Substitutions in a minibinder against a DUF1508 domain-containing protein

The target is a DUF1508 domain-containing protein from Micromonosporaceae.

Target sequence: MSNLRFEVHDSGSVAQPYYWRIVGRNGYDVLARSETLVRKEHALEMARLLKTSARQLRFEVFRSNAGYQPWSWRVWADNNKILISASETYTSHSAANAAAESVKGNAWSAEIVDKTRSAASSSARW

Starting binder sequence: QDDDEEFEFMMSQFARIFEELVQELDDILESGDDSDDSAEKLAEVLANLAELLEHERDFLRDYAKQ

Predicted starting complex, target first:
């Protein structure tokens, strides 16, 4: 049984070159994604905050649209600041809530991984 | 200024979560319940607090290095 993985990635944006995401226990499904961020270190700190403190963070299930899959979830930091948002939508409140609760319950065991290009190239020697 | 904003963001989270954990700890201790279940809840709160404080320590050390 694999752990959740919290991954930091290059975003492709010059101004905000980083984001982080949650990959499901199957290793394939992207469950949530952050906004783009200026600093990699901030993405790593946000991920660690979720890992250590999920029980104390507010998970919100909400209607994100009026379509076939209108439900989603997100994790709030303090007032008006979102830590990370689900990257999928769901057909029911119950399905969205189950997804959010699964992340909340399994965050403690997540592996935090730096998947950025700077991590891959940082050890080069000439 | 992005550094200041990120610093304030993280410090705000550490402070709020610390206060919540301390309140949870206080509630457990004030209940007077000395059951095994109560002891396990106490241990979990203490572990969460330790992890939060370790994160805050590491964050502050890294900030001081820049």
């Amino acid at each position: 049984m694999s752990n959740l993985r919290f991954e930091v990635h290059d975003s492709g944006s010059v101004a905000q070159p980083y984001y982080w995401r949650i990959v499901g226990r199957n290793g394939y499904d992207v469950l949530a994604r952050s906004e783009t961020l200026v600093r990699k270190e901030h993405a790593l700190e946000m991920a660690r905050l979720l890992k250590t403190s999920a029980r104390q963070l507010r998970f919100e299930v909400f209607r994100s649209n009026a379509g076939y899959q209108p439900w989603s979830w997100r994790v709030w930091a303090d007032n008006n600041k979102i830590l990370i948002s689900a990257s999928e939508t769901y057909t029911s409140h119950s399905a969205a809530n189950a997804a959010a609760e699964s992340v909340k319950g399994n965050a403690w065991s997540a592996e935090i991984v730096d998947k950025t290009r700077s991590a891959a190239s940082s050890s080069a020697r000439w | 200024q992005d550094d200041d904003e990120e610093f304030e963001f993280m410090m705000s989270q550490f402070a709020r979560i610390f206060e919540e954990l301390v309140q949870e700890l206080d509630d457990i201790l004030e209940s007077g319940d000395d059951s095994d279940d109560s002891a396990e809840k106490l241990a979990e709160v203490l572990a969460n607090l330790a992890e939060l404080l370790e994160h805050e320590r590491d964050f502050l050390r890294d900030y001081a290095k820049q």

Every structure and every effect on binding described here comes from computation, not from experiment.

1. The binder bearing Glu6Trp and Met10Asp is predicted to engage the target far less tightly than the starting design, our first template. In the template's first helix, Glu6 forms a salt bridge with target Arg39, and Met10 rests against target His42 and Glu45. The variant has no reliable modelled placement, but removing a charge pair while bringing an acid near Glu45 is plausibly costly.

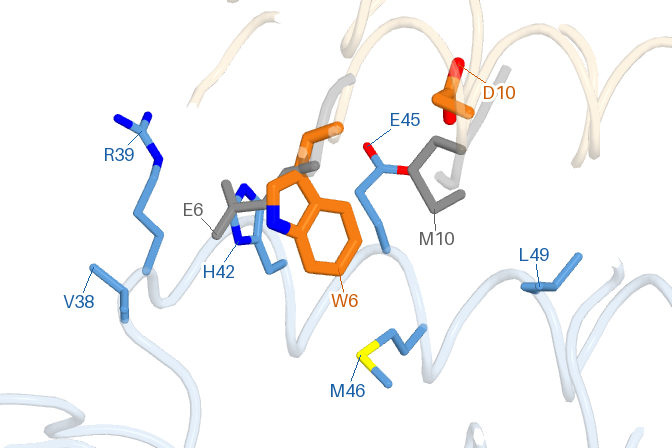
Glu6Trp and Met10Asp near target Arg39, His42 and Glu45, with old side chains in gray, new ones in orange and target residues in blue. These views use one predicted model apiece and draw its polar contacts as dashes; the description keeps to bonds found in a majority of the models.

2. Against the target, the Glu20Lys and His55Ala variant is predicted to perform far worse than the template. Binder Glu20 only grazes target Gln56, whereas His55, on the second helix, hydrogen-bonds to target Glu45 and lies against Arg48 and Leu49. Alanine is probably too small to cover that surface, though the variant's own contacts are uncertain.

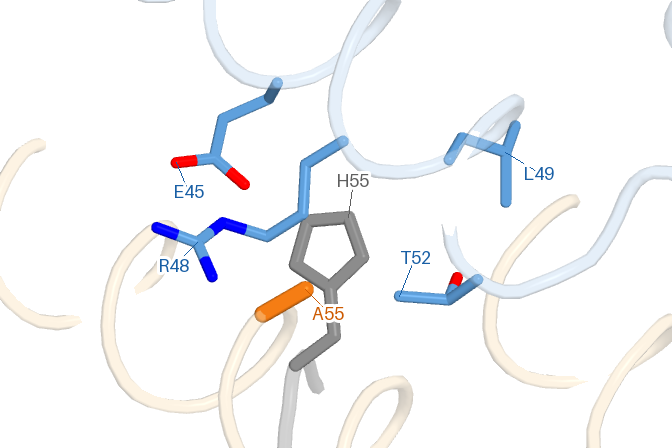
His55Ala beside target Glu45, Arg48, Leu49 and Thr52.

3. For Asp3Ala with Arg16Phe, the predicted binding outlook is strongly negative. Binder Asp3 loses its salt bridge to target Arg39, and Phe16 merely brushes target Gln56, whose backbone accepted a hydrogen bond from the arginine. Neither nonpolar replacement can make such polar links, and a new contact between binder Phe9 and target Met46 apparently does not compensate.

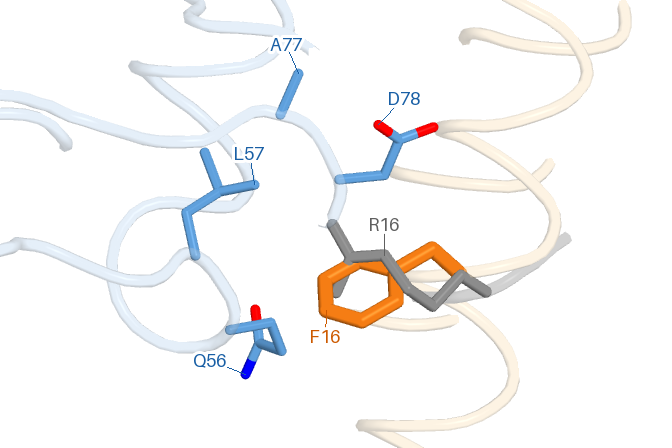
Arg16Phe near target Gln56, Leu57, Ala77 and Asp78.

4. With Glu6Thr and Phe59Lys, the binder is expected to hold the target much less tightly than the template does. Threonine cannot reproduce the charge pairing of Glu6 with target Arg39. Binder Phe59 lies against target Glu45, where a lysine might seem attractive, yet no dependable complex emerges to show such a pairing.

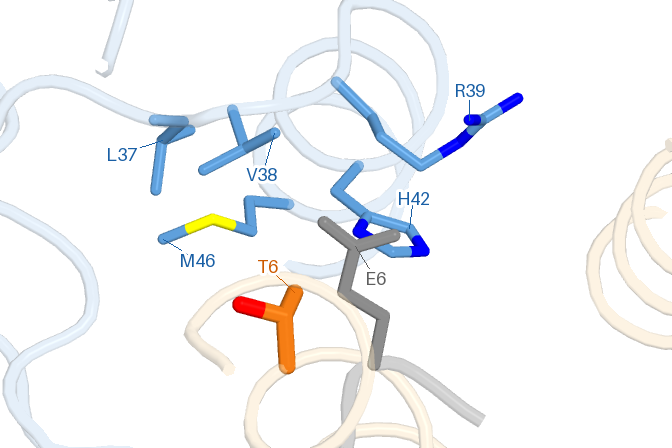
Glu6Thr near target Val38, Arg39 and His42.

5. The Phe9Met and Arg16Tyr variant fares far worse than the template in the prediction. The ring of binder Phe9 sits among target His42, Ala77, Lys81 and Leu83, and a flexible methionine may fill that site less well. The hydrogen bond from binder Arg16 to the target backbone is also at risk. Without a trustworthy structure, both explanations remain inferences.

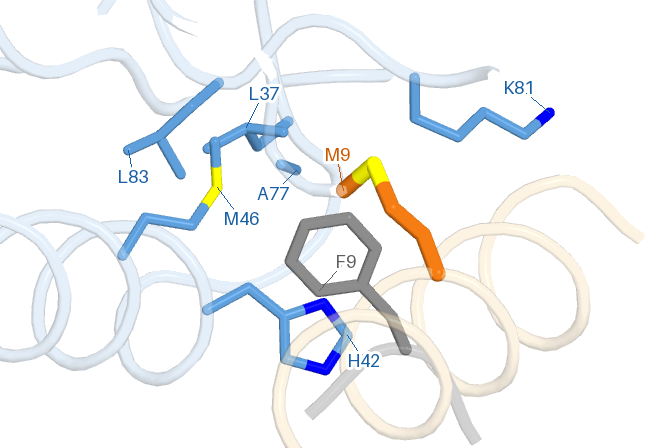
Phe9Met among target His42, Ala77, Lys81 and Leu83.

6. The computed outlook for Glu6Gln with Phe59Met is much poorer binding. Met59 keeps the contact with target Glu45. Gln6 still touches target His42 and hydrogen-bonds to Glu45, but the bridge to Arg39 is gone. Binder Phe9 and Met10 also lose target His42, and Phe9 loses target Leu83. Since glutamine is nearly the size of glutamate, this suggests that the charge at position 6 helps seat the helix.

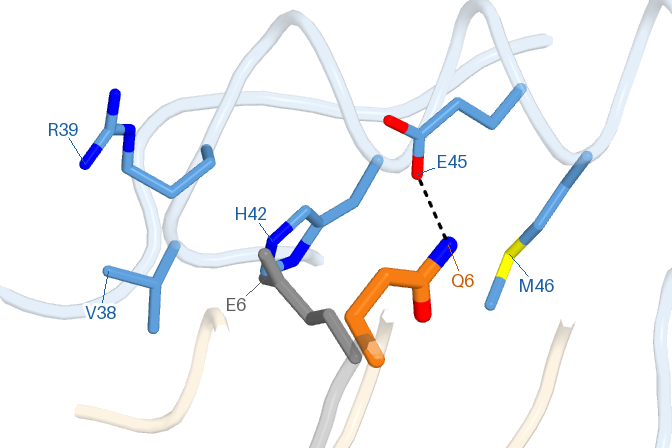
Glu6Gln near target Arg39, His42 and Glu45.

7. The binder carrying Asp2Asn and His55Gln is modelled as binding far less tightly than the template. Asn2 gives up the contact with target Val38. Gln55 still lies against target Arg48 and Leu49 and hydrogen-bonds to the backbone of Glu45, but no longer packs against that residue. Binder Glu6 loses its packing against target Arg39, while binder Phe14 gains target Leu49. Several small losses may be adding up.

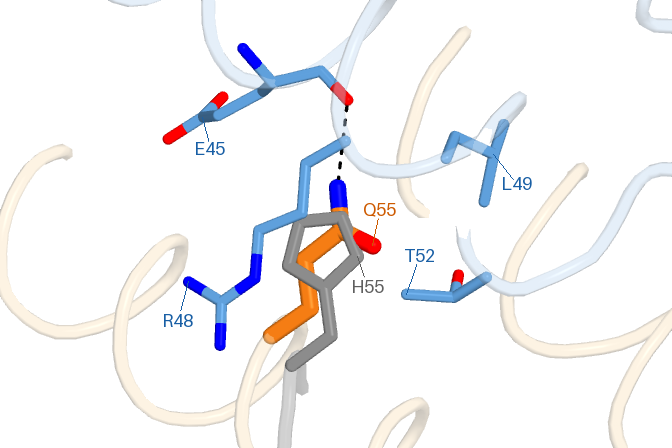
His55Gln beside target Glu45, Arg48 and Leu49.

8. The Glu24Asp and His55Met variant is predicted to perform much worse than the template. The shorter Asp24 lacks the salt bridge that Glu24 makes with target Arg55. Met55 touches target Arg48, Leu49 and Thr52 but leaves Glu45, and binder Glu51 loses its own contact with Thr52. Binder Asp62 no longer sits near the like charge of target Glu45, so the second helix may have shifted. Either substitution could be responsible.

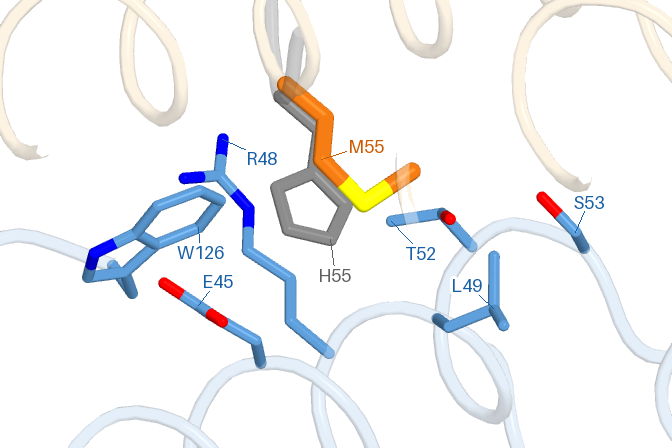
His55Met near target Glu45, Arg48, Leu49 and Thr52.

9. For Glu6Lys with Phe9Tyr, the expected effect on binding is sharply negative. The variant cannot be placed with confidence, so we reason from the template. Lysine would face target Arg39 with a like charge, and tyrosine would add a hydroxyl to the partly nonpolar site around target Ala77 and Leu83. The starting design remains the template.

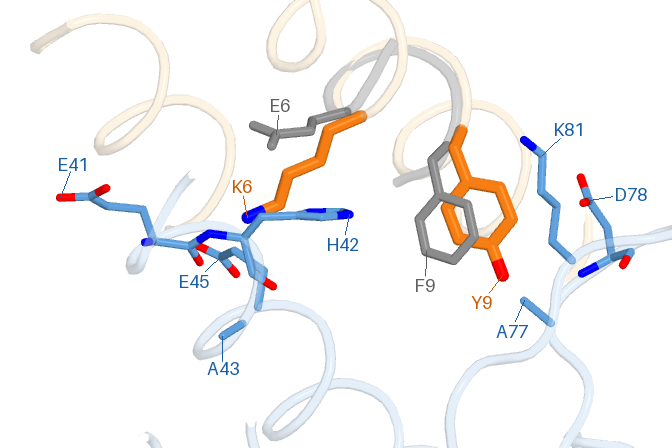
Phe9Tyr and Glu6Lys, laid onto the earlier design's pose, near target His42, Glu45, Ala77 and Lys81.

10. The binder bearing Ser12Arg and Glu24Gln is predicted to engage the target more tightly than the template does. Arg12 replaces serine's hydrogen bond to target Asp78 with a salt bridge, as suits a long, positive side chain facing an acid. Gln24 gives up the bridge to target Arg55, binder Gln13 loses target Asp78, and binder Phe9 loses target Leu83. The new charge pair may outweigh these losses, although neither substitution is tested alone. Both enter the template.

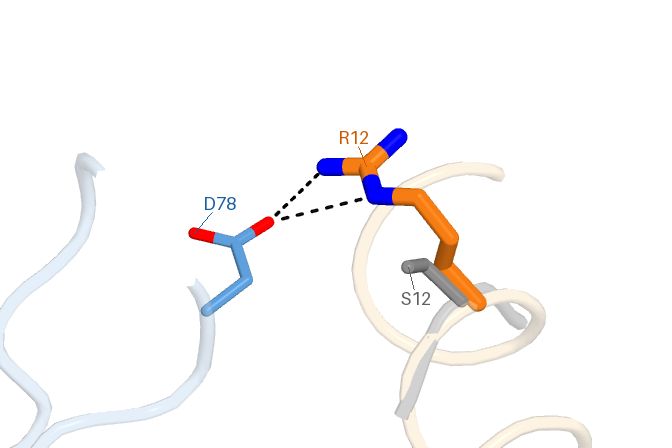
Ser12Arg beside target Asp78.

11. In the prediction, the Phe14Ile and Phe59Leu variant performs on par with the new template. Leu59 keeps the contact with target Glu45, so an aromatic ring seems unnecessary there, while Ile14 loses a marginal touch on target Leu49. Binder Met10 now reaches Leu49 and binder Gln13 regains target Asp78, but binder Asp2 leaves target Val38. The changes appear to balance, and neither substitution is kept.

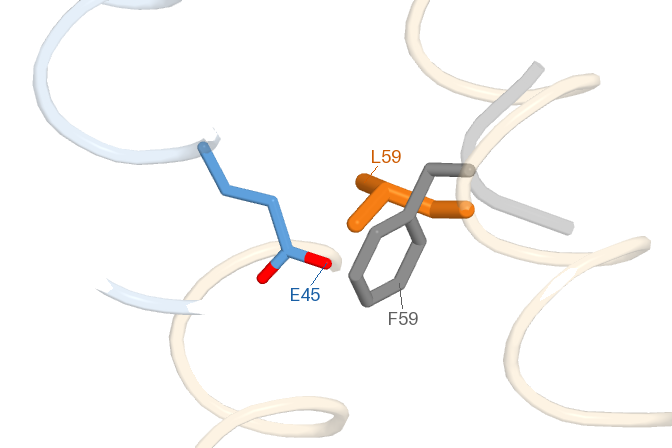
Phe59Leu beside target Glu45.

12. The modelled outlook for Gln13Arg with Asp58Glu is much weaker binding. Binder Gln13 is tucked against target Leu49 and Ala77, a nonpolar spot that may not accept a larger, charged side chain. Glu58 retains the charge that Asp58 pairs with target Arg48, but its extra length could disturb the geometry. No reliable complex is available to decide between these ideas.

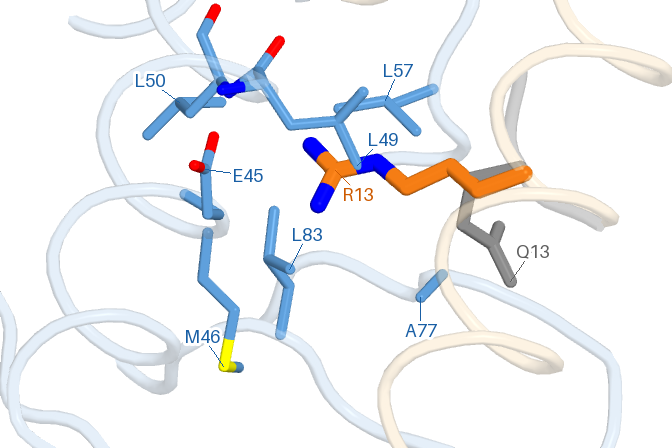
Gln13Arg, laid onto the earlier design's pose, near target Met46, Leu49, Ala77 and Leu83.

13. With Glu51Tyr and His55Glu, the binder is expected to grip the target far less tightly than the template does. In the template, Glu51 lies against target Thr52 and His55 sits beside target Glu45. An acid at position 55 would plausibly repel Glu45, and tyrosine may crowd Thr52, though how this variant would sit is unresolved.

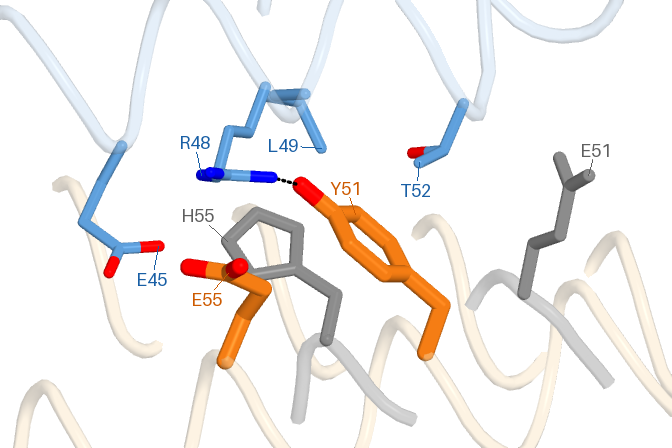
His55Glu and Glu51Tyr near target Glu45, Arg48, Leu49 and Thr52.

14. The Phe14Ile and Glu54Ile variant is computed to perform far worse than the template. It finds no convincing placement, and the old contacts do not explain why: binder Phe14 only skims target Leu49, as binder Glu54 does target Arg48. Phe14Ile is tolerated in variant 11, so suspicion falls on Glu54Ile or on the combination.

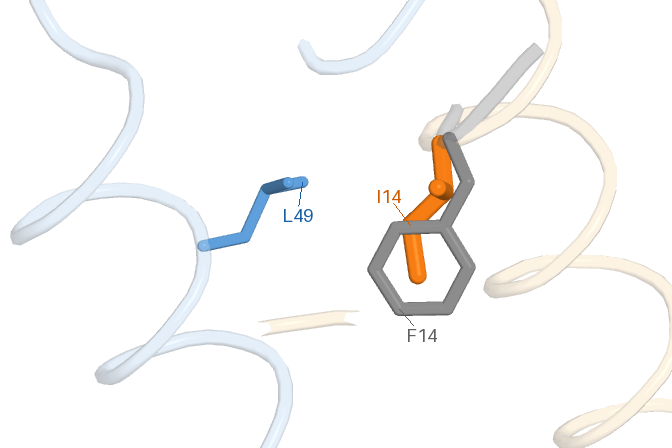
Phe14Ile near target Leu49.

15. For Asn48Thr with Phe59Val, the predicted binding outlook is positive. The substituted positions keep their contacts, with Thr48 grazing target Thr52 and Gln56, and Val59 resting on target Glu45. The gains lie elsewhere, as binder Gln13 hydrogen-bonds to target Asp78 and binder Phe14 settles against target Leu49. A smaller residue at position 59 may let the helices seat better, but the credit belongs to the pair, and both join the template.

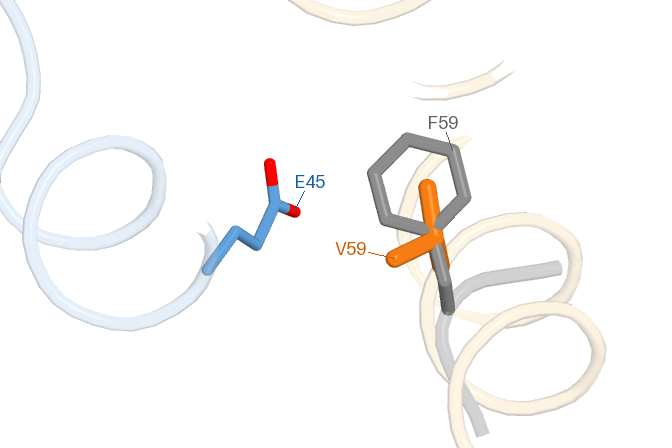
Phe59Val beside target Glu45.

16. The binder bearing Glu6Tyr and Leu21Gln is predicted to engage the target much less tightly than the template does. Gln21 keeps leucine's contact with target Gln56. Tyr6 lies on target His42 and Glu45 without bridging to Arg39, while binder Phe9 loses His42 and binder Met10 loses both His42 and Glu45. The ring may be displacing its neighbours. New links from binder Asp3 to target Arg39 and from binder Arg16 to the target Gln56 backbone seem insufficient.

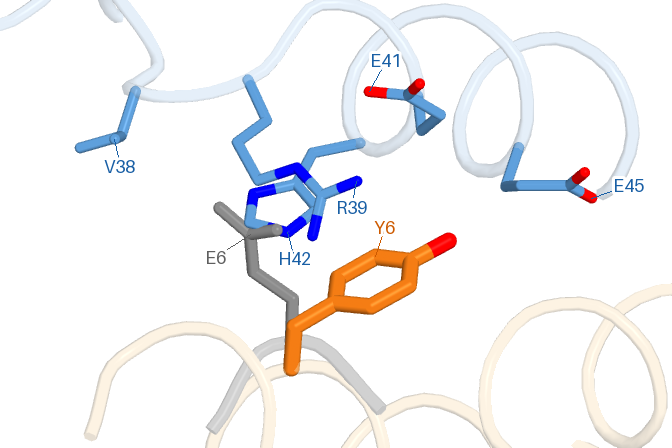
Glu6Tyr near target Arg39, His42 and Glu45.

17. The Glu44Phe and His55Leu variant is predicted to perform about as well as the template. Phe44 reaches target Arg55, whereas Glu44 has no lasting contact. Leu55 keeps target Arg48 and Leu49 but drops Glu45, which His55 touches without a hydrogen bond in this template. Binder Glu6 gains a hydrogen bond to the target Val38 backbone, binder Phe9 regains target Leu83, and binder Phe14 loses Leu49. Leucine may be adequate here, or Phe44 may offset its cost. The template is unchanged.

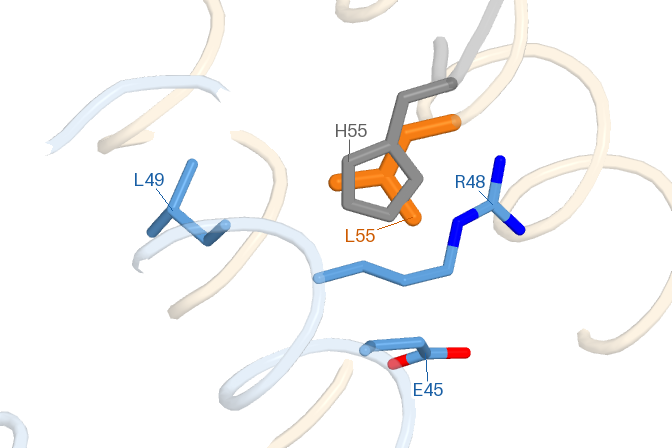
His55Leu beside target Glu45, Arg48 and Leu49.

18. The computed binding outlook for Glu20Thr with Leu21Ala is strongly negative. Ala21 scarcely reaches target Gln56, which Leu21 covers, and Thr20 moves against it instead. Binder Arg16 loses its hydrogen bond to the backbone of target Ala77. Binder Asp3, Ile17 and Gln24 gain interactions with target Arg39, Leu57 and Gln56, respectively, so the contacts do not readily explain so large a drop. The lost bulk of leucine may matter.

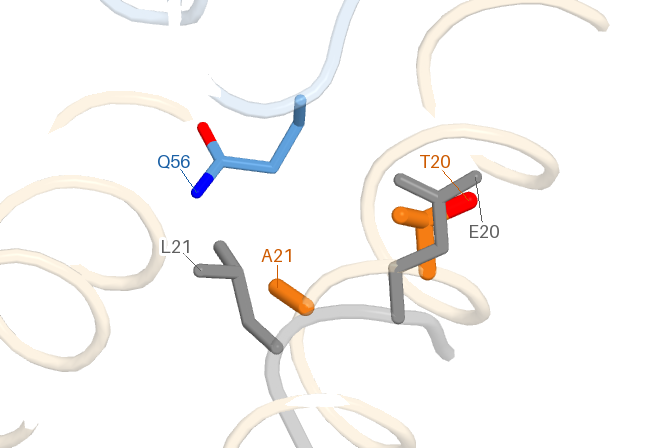
Glu20Thr and Leu21Ala beside target Gln56.

The best design overall is variant 15, which carries Ser12Arg, Glu24Gln, Asn48Thr and Phe59Val. It is predicted to bind better than the starting design, and its interface is modelled with confidence.

Final binder sequence: QDDDEEFEFMMRQFARIFEELVQQLDDILESGDDSDDSAEKLAEVLATLAELLEHERDVLRDYAKQ

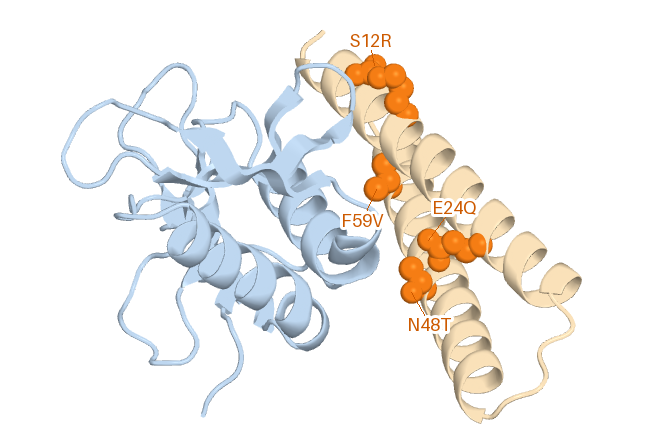
The whole final complex, with the target in pale blue, the binder in pale orange and the side chains that differ from the start as orange spheres.

For this target, the predictions favor a binder that covers the surface around target His42, Leu49 and Ala77 and places complementary charges around it. On the binder's first helix, that means glutamate at position 6 for target Arg39, arginine at 12 for target Asp78, and arginine at 16 to hydrogen-bond to the target backbone. Binder Phe9, Met10, Phe14, Ile17 and Leu21 supply nonpolar packing, while the neutral Gln13 fits against target Leu49, Ala77 and Asp78.

On the second helix, they favor aspartate at 58 for target Arg48 and a nonpolar residue at 59, where valine is large enough. Position 55 does best with histidine against target Glu45, Arg48 and Leu49, although leucine matches it when accompanied by Phe44. Not every salt bridge appears essential, since the design improves while losing the one to target Arg55.

The predictions disfavor variants that remove the acid at binder position 6, replace Phe9 or Arg16, put a charge at 10 or 13, exchange Leu21 for alanine or glutamine, or place alanine, glutamine, methionine or glutamate at 55. Because every variant changes two residues, each of these preferences is an inference from paired substitutions.